# A Nanobody on a Moraxella Protein: Reading the Interface

One phenylalanine on the target, sitting in a loop, is the landmark of this site: side chains from several separate stretches of the binder gather around it. The target is a DUF5376 family protein from Moraxella, and the binder is a nanobody, a single antibody domain that makes contact mainly through three loops, CDR1, CDR2 and CDR3. Structures and binding outcomes here are all computed predictions, not experimental findings.

Target sequence: MNINFFYKESETFKDGVFRPIAVCDGINKNYEIFCEYISELDIEFTKNIICNINESNFSFNISSESWGCEIDGDFIKIYFLYDEENPDYTSFISLNDFKFIINAWMDFLVKEDRNGVRLSLNSP

Starting binder sequence: QVQLQESGGGLVEAGGSLRLSCLGSGLFIGLYLMGWFRQAPGKEREFVASISSAGDITNYADSVKGRFTISRDNAKNTVYLQMSSLKPEDTAVYYCAGENYYGASVWGQGTQVTVSS

The predicted pose of the binder on its target:
């Protein structure tokens, strides 16, 4: 399974604003929701998430504007803030995958790489 | 079924203000890039303003910069357009629009704004 980071202009609004976005290849609800969550993280917030995780500070608020995000042992729970109990809008991913992907997202934002980035999560 | 419903249009004197609202129904606008378009008689529909799903990134057409403010309240499932210093040239039907994460768009039916000189 692959996650792609790139900059995209809205096809509907065509407003000249290119926004960073993470998109999951294939059908996997957990990573689709995770990608929607990541797409809401700016450089400053992403940096704070990484720093607090590296210091084992799991009380730091890592929820985005639309997605609640909580560390639950070895897993991350992501849920929709405006329908919190709906399982169709709930994702669970491993803390290891979260760390890998969030560090890659930080690097992508810092570099402002307009050519995009592709991450492979299929491990041997 | 109507998924976006605009309100708050009407007749106002030049220099006046209006606030438009766009209420989502049957969808969660918090998952959408939202915005406004307008169409004057005999003209093409034109972009007015956009606001990111989180509300942290806004953009405006040059013709409305400094006079119009877009905002959203995802808890109320609503997007707003505060219009100030209105001009007769702002007379149009104003349409609310949204684009989801996958690029699919949704449109409202429009609300008339008429600015008298």
């Amino acid at each position: 399974m692959n996650i792609n980071f790139f900059y995209k202009e809205s096809e509907t609004f065509k407003d000249g604003v290119f926004r960073p976005i993470a998109v999951c290849d294939g059908i996997n609800k957990n990573y689709e929701i995770f990608c929607e969550y990541i797409s809401e993280l700016d450089i400053e917030f992403t940096k704070n998430i990484i720093c607090n995780i590296n210091e084992s500070n799991f009380s730091f608020n890592i929820s985005s504007e639309s997605w609640g995000c909580e560390i639950d042992g070895d897993f991350i729970k992501i849920y929709f803030l405006y329908d919190e109990e709906n399982p169709d809008y709930t994702s669970f991913i491993s803390l290891n995958d979260f760390k890998f992907i969030i560090n890659a997202w930080m690097d992508f934002l810092v570099k402002e790489d307009r050519n995009g980035v592709r991450l492979s999560l299929n491990s041997p | 079924q109507v998924q976006l419903q605009e309100s708050g249009g009407g007749l106002v004197e030049a220099g006046g203000s209006l606030r438009l609202s766009c209420l989502g129904s049957g969808l969660f606008i918090g998952l959408y890039l939202m915005g406004w378009f307008r169409q004057a008689p005999g003209k093409e529909r034109e972009f007015v303003a956009s606001i990111s799903s989180a509300g942290d990134i806004t953009n405006y057409a040059d013709s409305v910069k400094g006079r119009f403010t877009i905002s959203r309240d995802n808890a109320k499932n609503t997007v707003y357009l505060q219009m100030s210093s209105l001009k007769p040239e702002d007379t149009a039907v104003y349409y609310c629009a949204g684009e989801n994460y996958y690029g699919a768009s949704v449109w409202g039916q429009g609300t008339q704004v008429t600015v008298s000189s």

Residues are numbered sequentially along each chain shown, not by an antibody scheme. The landmark is target F13. In the starting design, binder residues L33, F37, F47, S50 and A97 all pack against it. Nearby, binder E99 hydrogen-bonds along target S10, E11 and T12. Farther out, CDR1 faces target F80, and CDR2 lies near the acidic residues E40, D42 and E65.

Each design below changes the current lead, which is at first the starting design. Try to answer each problem before reading its solution.

## The loops around F13 and the acidic residues

Problem: The first design makes two replacements, A to I at position 54 in CDR2 and G to D at position 103 in CDR3. A54 packs on target E65, while G103 only grazes target T12. Do these replacements weaken predicted binding?

Solution: No, predicted binding looks unaffected, and the current lead stays as it was. I54 reaches E40 as well as E65, and D103 forms a salt bridge with target K8, as opposite charges can. Binder Y101, however, loses its hydrogen bond to the backbone of A22, which may offset the gains.

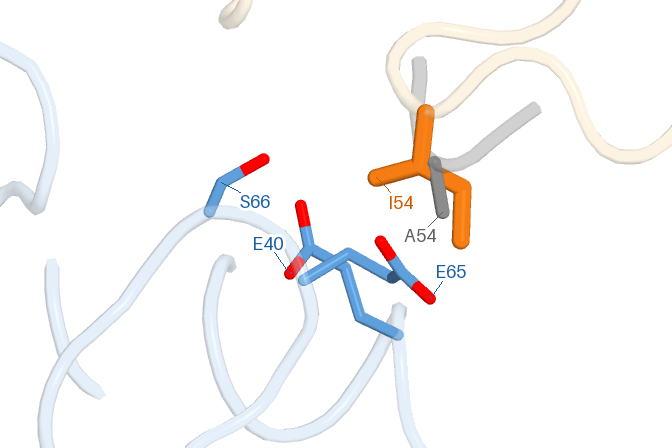
Close-up of A to I at position 54, with the old side chain in gray, the new one in orange and target residues E40, E65 and S66 in blue. In every panel, a dashed line is a polar contact in that particular model; the text counts only contacts that most of the models share.

Problem: The next design has one replacement, L to Y at position 33 in CDR1. L33 packs on target F13 and R19. Does the change weaken the modelled interaction between binder and target?

Solution: No, the interaction is essentially unaffected in the prediction, and L33 stays. Y33 keeps F13 and R19, touches S10, and adds hydrogen bonds to D15 and R19. The contacts alone don't explain why these extras bring no predicted gain.

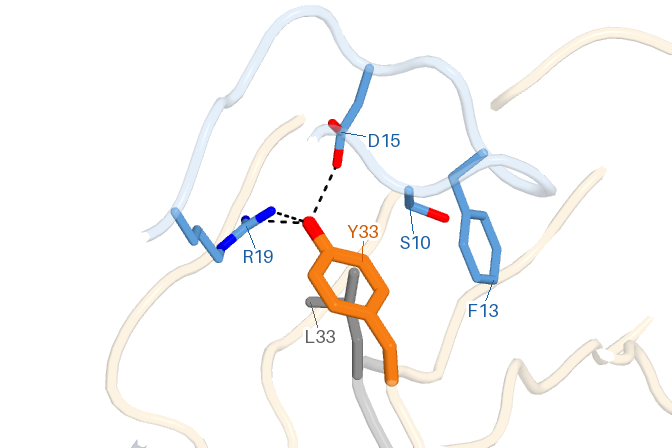
Close-up of L to Y at position 33, with target residues S10, F13, D15 and R19.

Problem: Now S becomes D at position 53 in CDR2, and S becomes N at position 105 in CDR3. S53 hydrogen-bonds to target E40, and S105 packs on T12. Would this variant be expected to bind better or worse than the current lead?

Solution: Worse, by prediction, so both serines stay. N105 keeps T12 and adds a hydrogen bond to it, but D53 has no steady contact left. A likely reason is that an acidic side chain is a poor partner for acidic E40, though the paired design cannot prove which replacement is responsible.

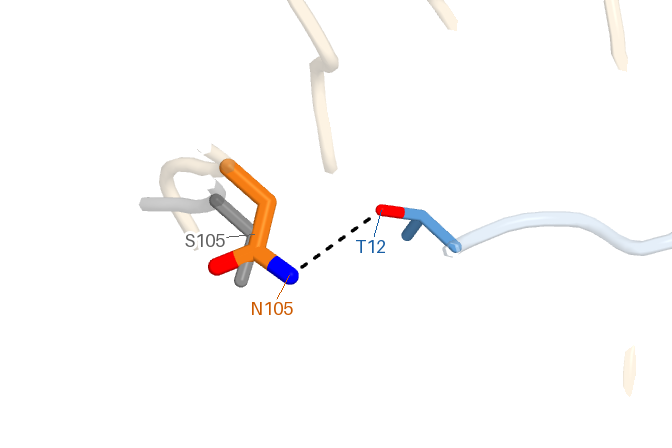
Close-up of S to N at position 105, with target residue T12.

## The first loop, facing F80 and F13

Problem: Two CDR1 residues change together: F to Y at position 28 and L to N at position 33. F28 packs on target F80, D83 and Y89; L33 packs on F13 and R19. What does the pair do to predicted binding?

Solution: It impairs it severely, and neither replacement is kept. The model no longer places either new side chain with any confidence, so there are no new contacts to read. Polar N33 may suit the F13 contact poorly, but this design doesn't separate the two changes.

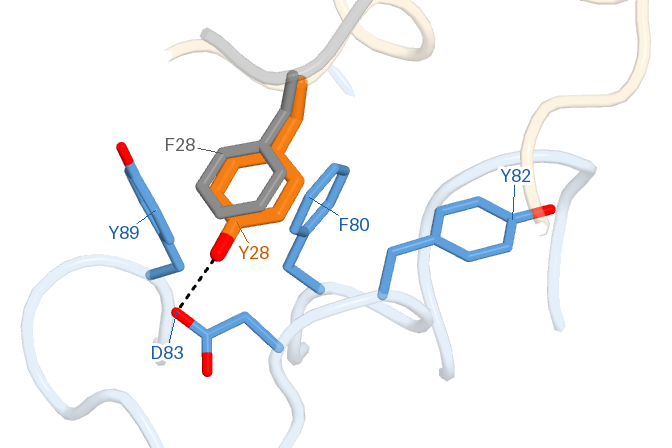
Close-up of F to Y at position 28, with target residues F80, Y82, D83 and Y89.

Problem: What is the effect of F to P at position 28, made alone, on how well the binder is predicted to recognise the target? F28 still packs on F80, D83 and Y89 in the current lead.

Solution: Recognition looks essentially the same, and F28 stays. P28 keeps F80 and Y89 but drops D83. Proline is smaller than phenylalanine yet still nonpolar, which may be enough here.

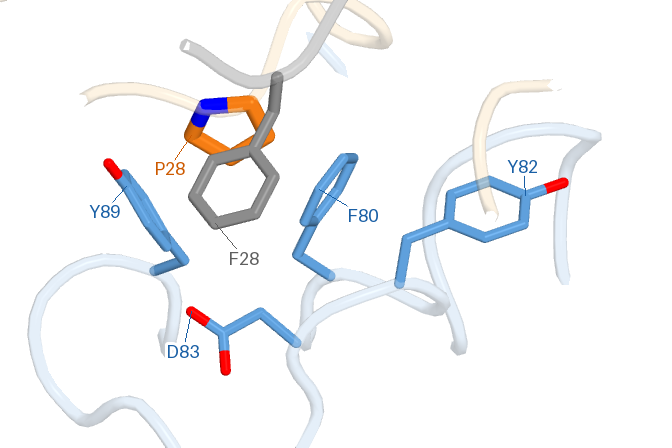
Close-up of F to P at position 28, with target residues F80, Y82, D83 and Y89.

## The acidic rim and R19

Problem: This design joins L to I at position 33 in CDR1 with G to R at position 55 in CDR2. L33 packs on F13 and R19, while G55 has no steady contact with the target. Do the replacements weaken predicted binding?

Solution: No, they strengthen it, and both are carried forward. I33 keeps F13 and R19. R55 hydrogen-bonds to the backbone of E40, packs on D42, and uses its own backbone to hydrogen-bond to E65. Elsewhere, binder S52 gains a hydrogen bond to R19 and A54 packs on E40. A positive charge plausibly suits this acidic rim, but the credit cannot be divided between the two replacements.

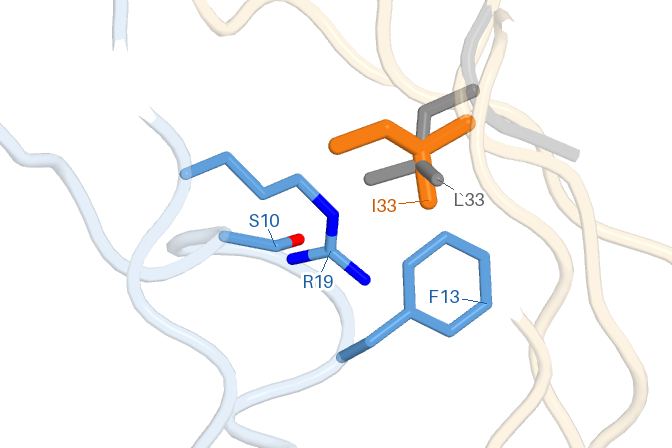
Close-up of L to I at position 33, with target residues S10, F13 and R19.

Problem: On the new lead, D becomes G at position 56 in CDR2 and Y becomes K at position 101 in CDR3. D56 sits near target E65, which has the same charge. Y101 packs on I21, V23 and E36 and hydrogen-bonds to the backbone of A22. Does the pair weaken the modelled interaction?

Solution: No, the interaction tightens in the prediction, and both replacements are carried forward. G56 makes no steady contact. K101 keeps the A22 bond, forms a salt bridge with E36, and hydrogen-bonds to K8 through its backbone, while losing I21 and V23. Both changes plausibly improve the charge match, though their shares remain unknown.

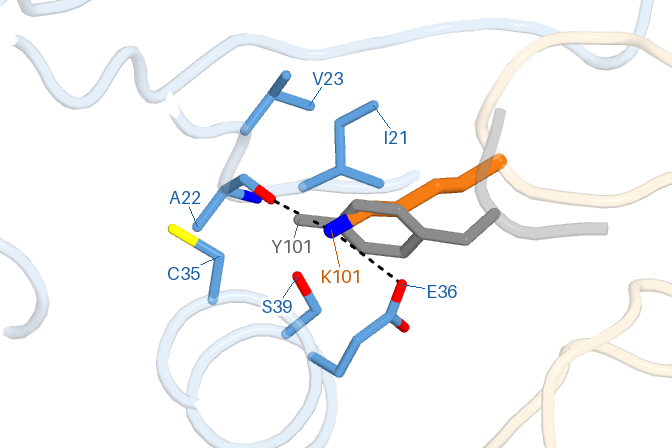
Close-up of Y to K at position 101, with target residues I21, A22, V23, C35, E36 and S39.

Problem: Next come I to Y at position 33 and S to I at position 52 in CDR2. I33 packs on F13 and R19, and S52 hydrogen-bonds to R19. Would this variant be predicted to bind better or worse than the current lead?

Solution: Worse, so I33 and S52 stay. Y33 keeps its predecessor's contacts, touches S10 and hydrogen-bonds to D15. I52 still packs on R19 but cannot hydrogen-bond through its nonpolar side chain, a loss that may matter. The pairing leaves the cause open.

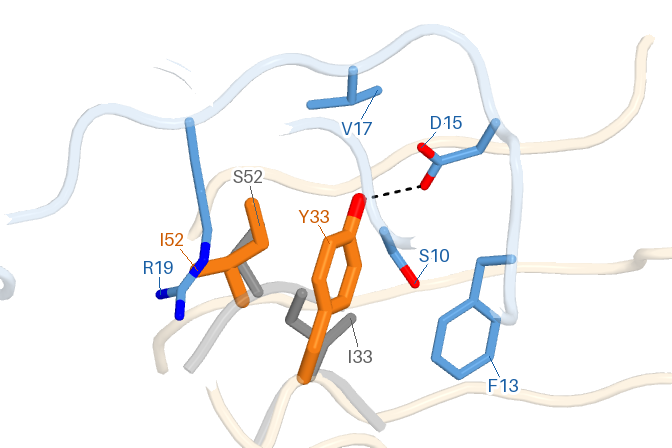
Close-up of I to Y at position 33 and S to I at position 52, with target residues S10, F13, D15, V17 and R19.

## Back to the first loop

Problem: F to P at position 28 returns, now on the improved background, where F28 packs on F80 and Y89. What does it do to predicted binding?

Solution: It leaves it about unchanged, and F28 stays. P28 holds on to F80 and lets go of Y89, which suggests that the Y89 contact contributes little.

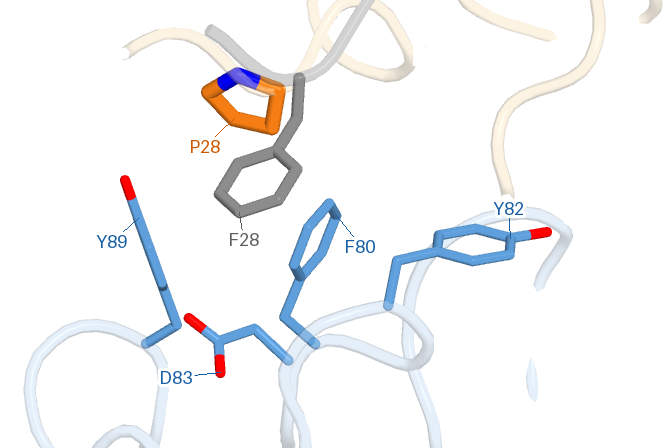
Close-up of F to P at position 28 on the later lead, with target residues F80, Y82, D83 and Y89.

Problem: How does I to T at position 33, a single replacement, affect the predicted recognition of the target? I33 packs on F13 and R19.

Solution: Recognition suffers, and I33 stays. T33 still packs on F13 but loses R19, while binder E99 newly packs on E11. Threonine is more polar than isoleucine, which likely makes it a poorer partner for F13.

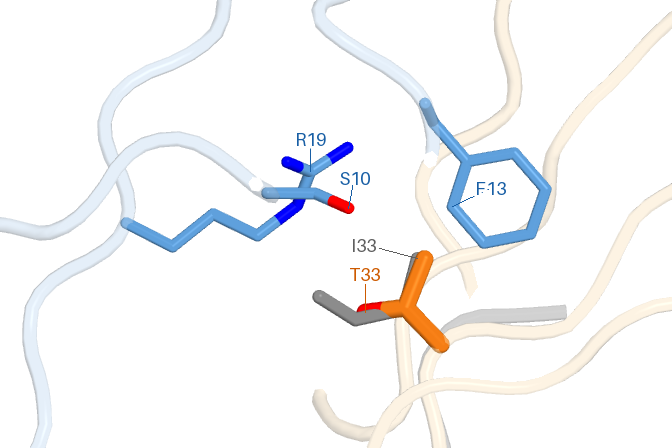
Close-up of I to T at position 33, with target residues S10, F13 and R19.

## The acidic rim and the S10 to T12 stretch

Problem: R becomes H at position 55 and S becomes T at position 105. In the current lead, R55 hydrogen-bonds to E65 through its backbone, and S105 packs on T12. Do these replacements weaken predicted binding?

Solution: No, it looks unaffected, and R55 and S105 stay. H55 keeps the E65 bond, hydrogen-bonds to the backbone of E40 and packs on D42. T105 keeps T12 and adds a hydrogen bond to it. Both new residues can still form hydrogen bonds, which may be why little changes.

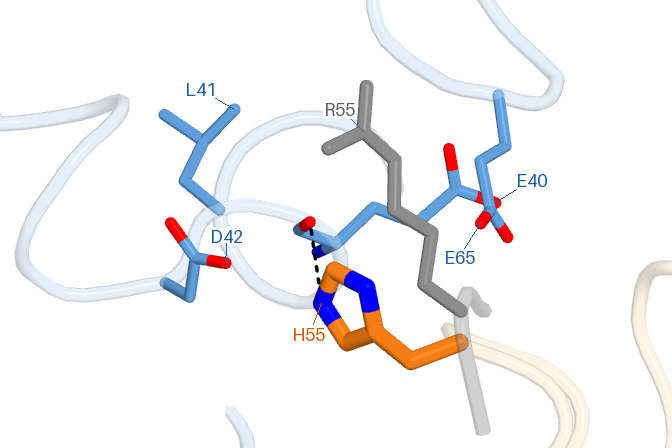
Close-up of R to H at position 55, with target residues E40, L41, D42 and E65.

Problem: F to Y at position 28 is now made alone. F28 packs on F80 and Y89. Does the replacement weaken the modelled interaction?

Solution: No, the interaction is essentially unaffected, and F28 stays. Y28 keeps both contacts, and also packs on and hydrogen-bonds to D83. Since tyrosine is tolerated here, N33 becomes the likelier culprit in the earlier pairing, although the background differs.

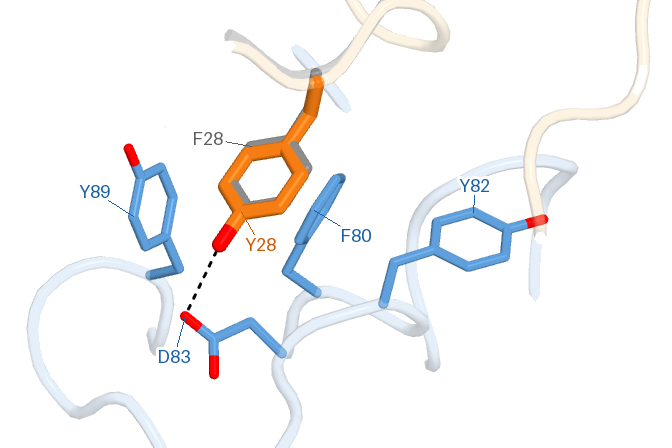
Close-up of F to Y at position 28 on the later lead, with target residues F80, Y82, D83 and Y89.

Problem: Here R becomes Y at position 55 and E becomes S at position 99 in CDR3. R55 has its backbone bond to E65. E99 packs on S10 and T12, hydrogen-bonds to both, and also bonds to the backbone of E11 and T12. Is the variant predicted to bind better or worse than the current lead?

Solution: Worse, so R55 and E99 stay. Y55 packs on E40 and D42 and hydrogen-bonds to their backbones, but the E65 bond goes. S99 keeps hydrogen bonds to S10 and T12 but loses those to the E11 and T12 backbone. The shorter serine probably reaches less of this stretch, though Y55 may share the blame.

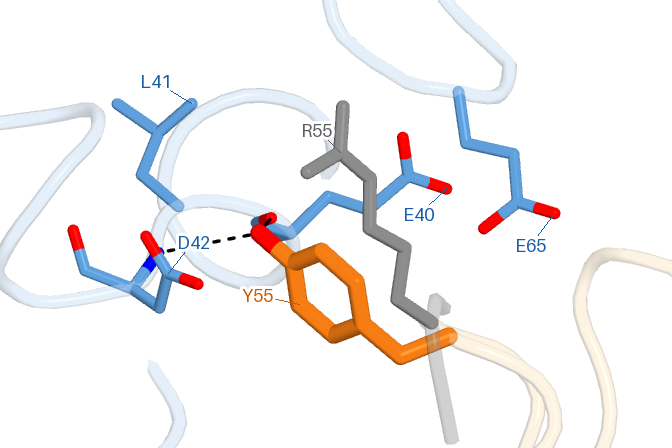
Close-up of R to Y at position 55, with target residues E40, L41, D42 and E65.

## The glycines of the first loop

Problem: G35, in CDR1, barely meets target F13. What does G to L at position 35 do to predicted binding?

Solution: It impairs it severely, and G35 stays. L35 does pack on F13, but binder I33 and F47 lose their own contacts with F13, and F37 loses T12. The larger side chain probably crowds out its neighbours.

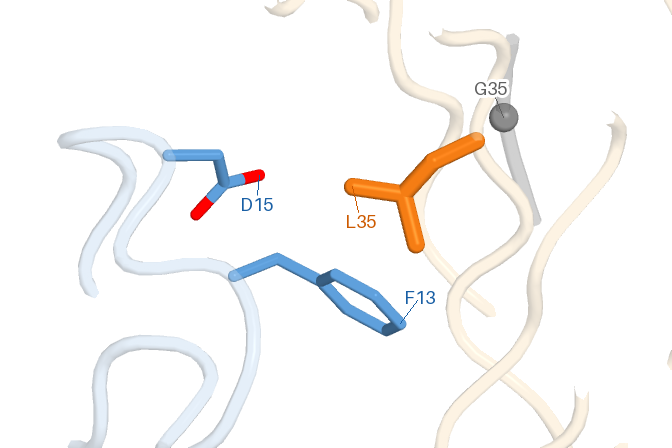
Close-up of G to L at position 35, with target residues F13 and D15.

Problem: G30, also in CDR1, makes only slight contact with target E40 and S66. How does G to V at position 30 affect the predicted recognition of the target?

Solution: Recognition improves, and V30 is carried forward. V30 packs on S66, F80 and Y82, and neighbouring F28 trades Y89 for Y82. K101 loses its salt bridge with E36 and its backbone bond to K8, yet the prediction still favors the change. The likely reason is the new nonpolar contact with two aromatic residues.

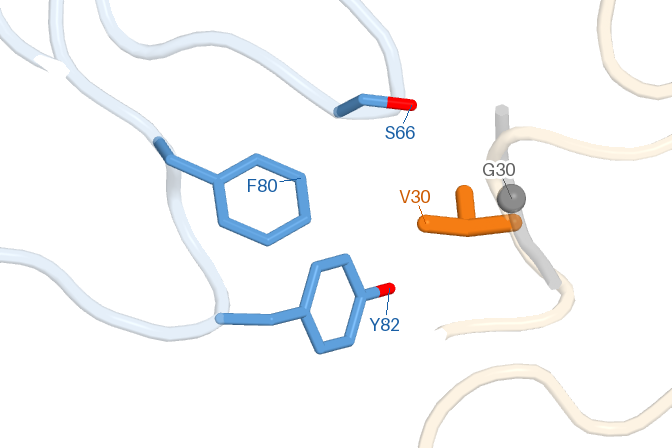
Close-up of G to V at position 30, with target residues S66, F80 and Y82.

## What this target wants from a binder

The last current lead is the overall best. It carries V30, I33, R55, G56 and K101, and is predicted to bind far better than the starting design, with moderate confidence in the modelled interface.

Final binder sequence: QVQLQESGGGLVEAGGSLRLSCLGSGLFIVLYIMGWFRQAPGKEREFVASISSARGITNYADSVKGRFTISRDNAKNTVYLQMSSLKPEDTAVYYCAGENKYGASVWGQGTQVTVSS

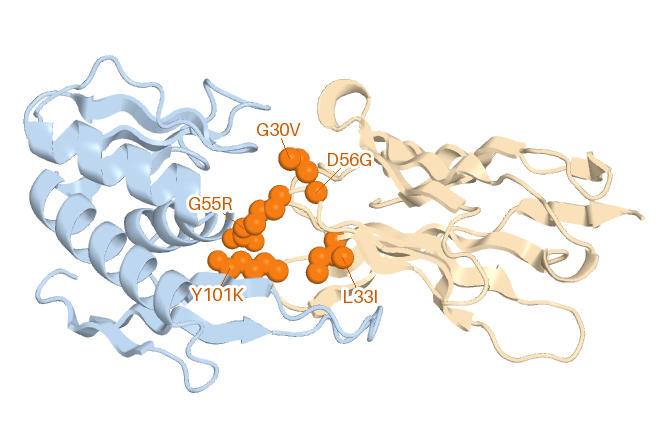
The whole final complex, with the target in pale blue, the binder in pale orange, and side chains that differ from the starting design as orange spheres.

The predictions favor a nonpolar core around target F13. Position 33 suits isoleucine or leucine; threonine is predicted to be worse, asparagine appears in a failed pair, and tyrosine brings no gain. Position 35 should stay glycine, because filling it displaces the neighbours that hold F13.

Beside that core, E99 is worth keeping for its hydrogen bonds along S10 to T12, and S52 for its bond to R19, though each was tested only alongside another change. Position 105 appears tolerant of threonine.

Toward F80 and Y82, a compact nonpolar side chain at position 30 is the clearest single gain. Position 28 is forgiving: phenylalanine, proline and tyrosine score alike when changed alone.

Near E36, E40, D42 and E65, the predictions lean toward positive or neutral side chains and away from added acid. Arginine at 55, glycine at 56 and lysine at 101 all arrive in favorable pairs, so their separate worth is unsettled. R55 has no listed contact in the final model, and K101 keeps only its bond to the A22 backbone. Aspartate at position 53, near E40, is best avoided, with the same caution about paired changes.

A broader lesson is that a new contact is not automatically a gain. What a replacement costs its neighbours counts too.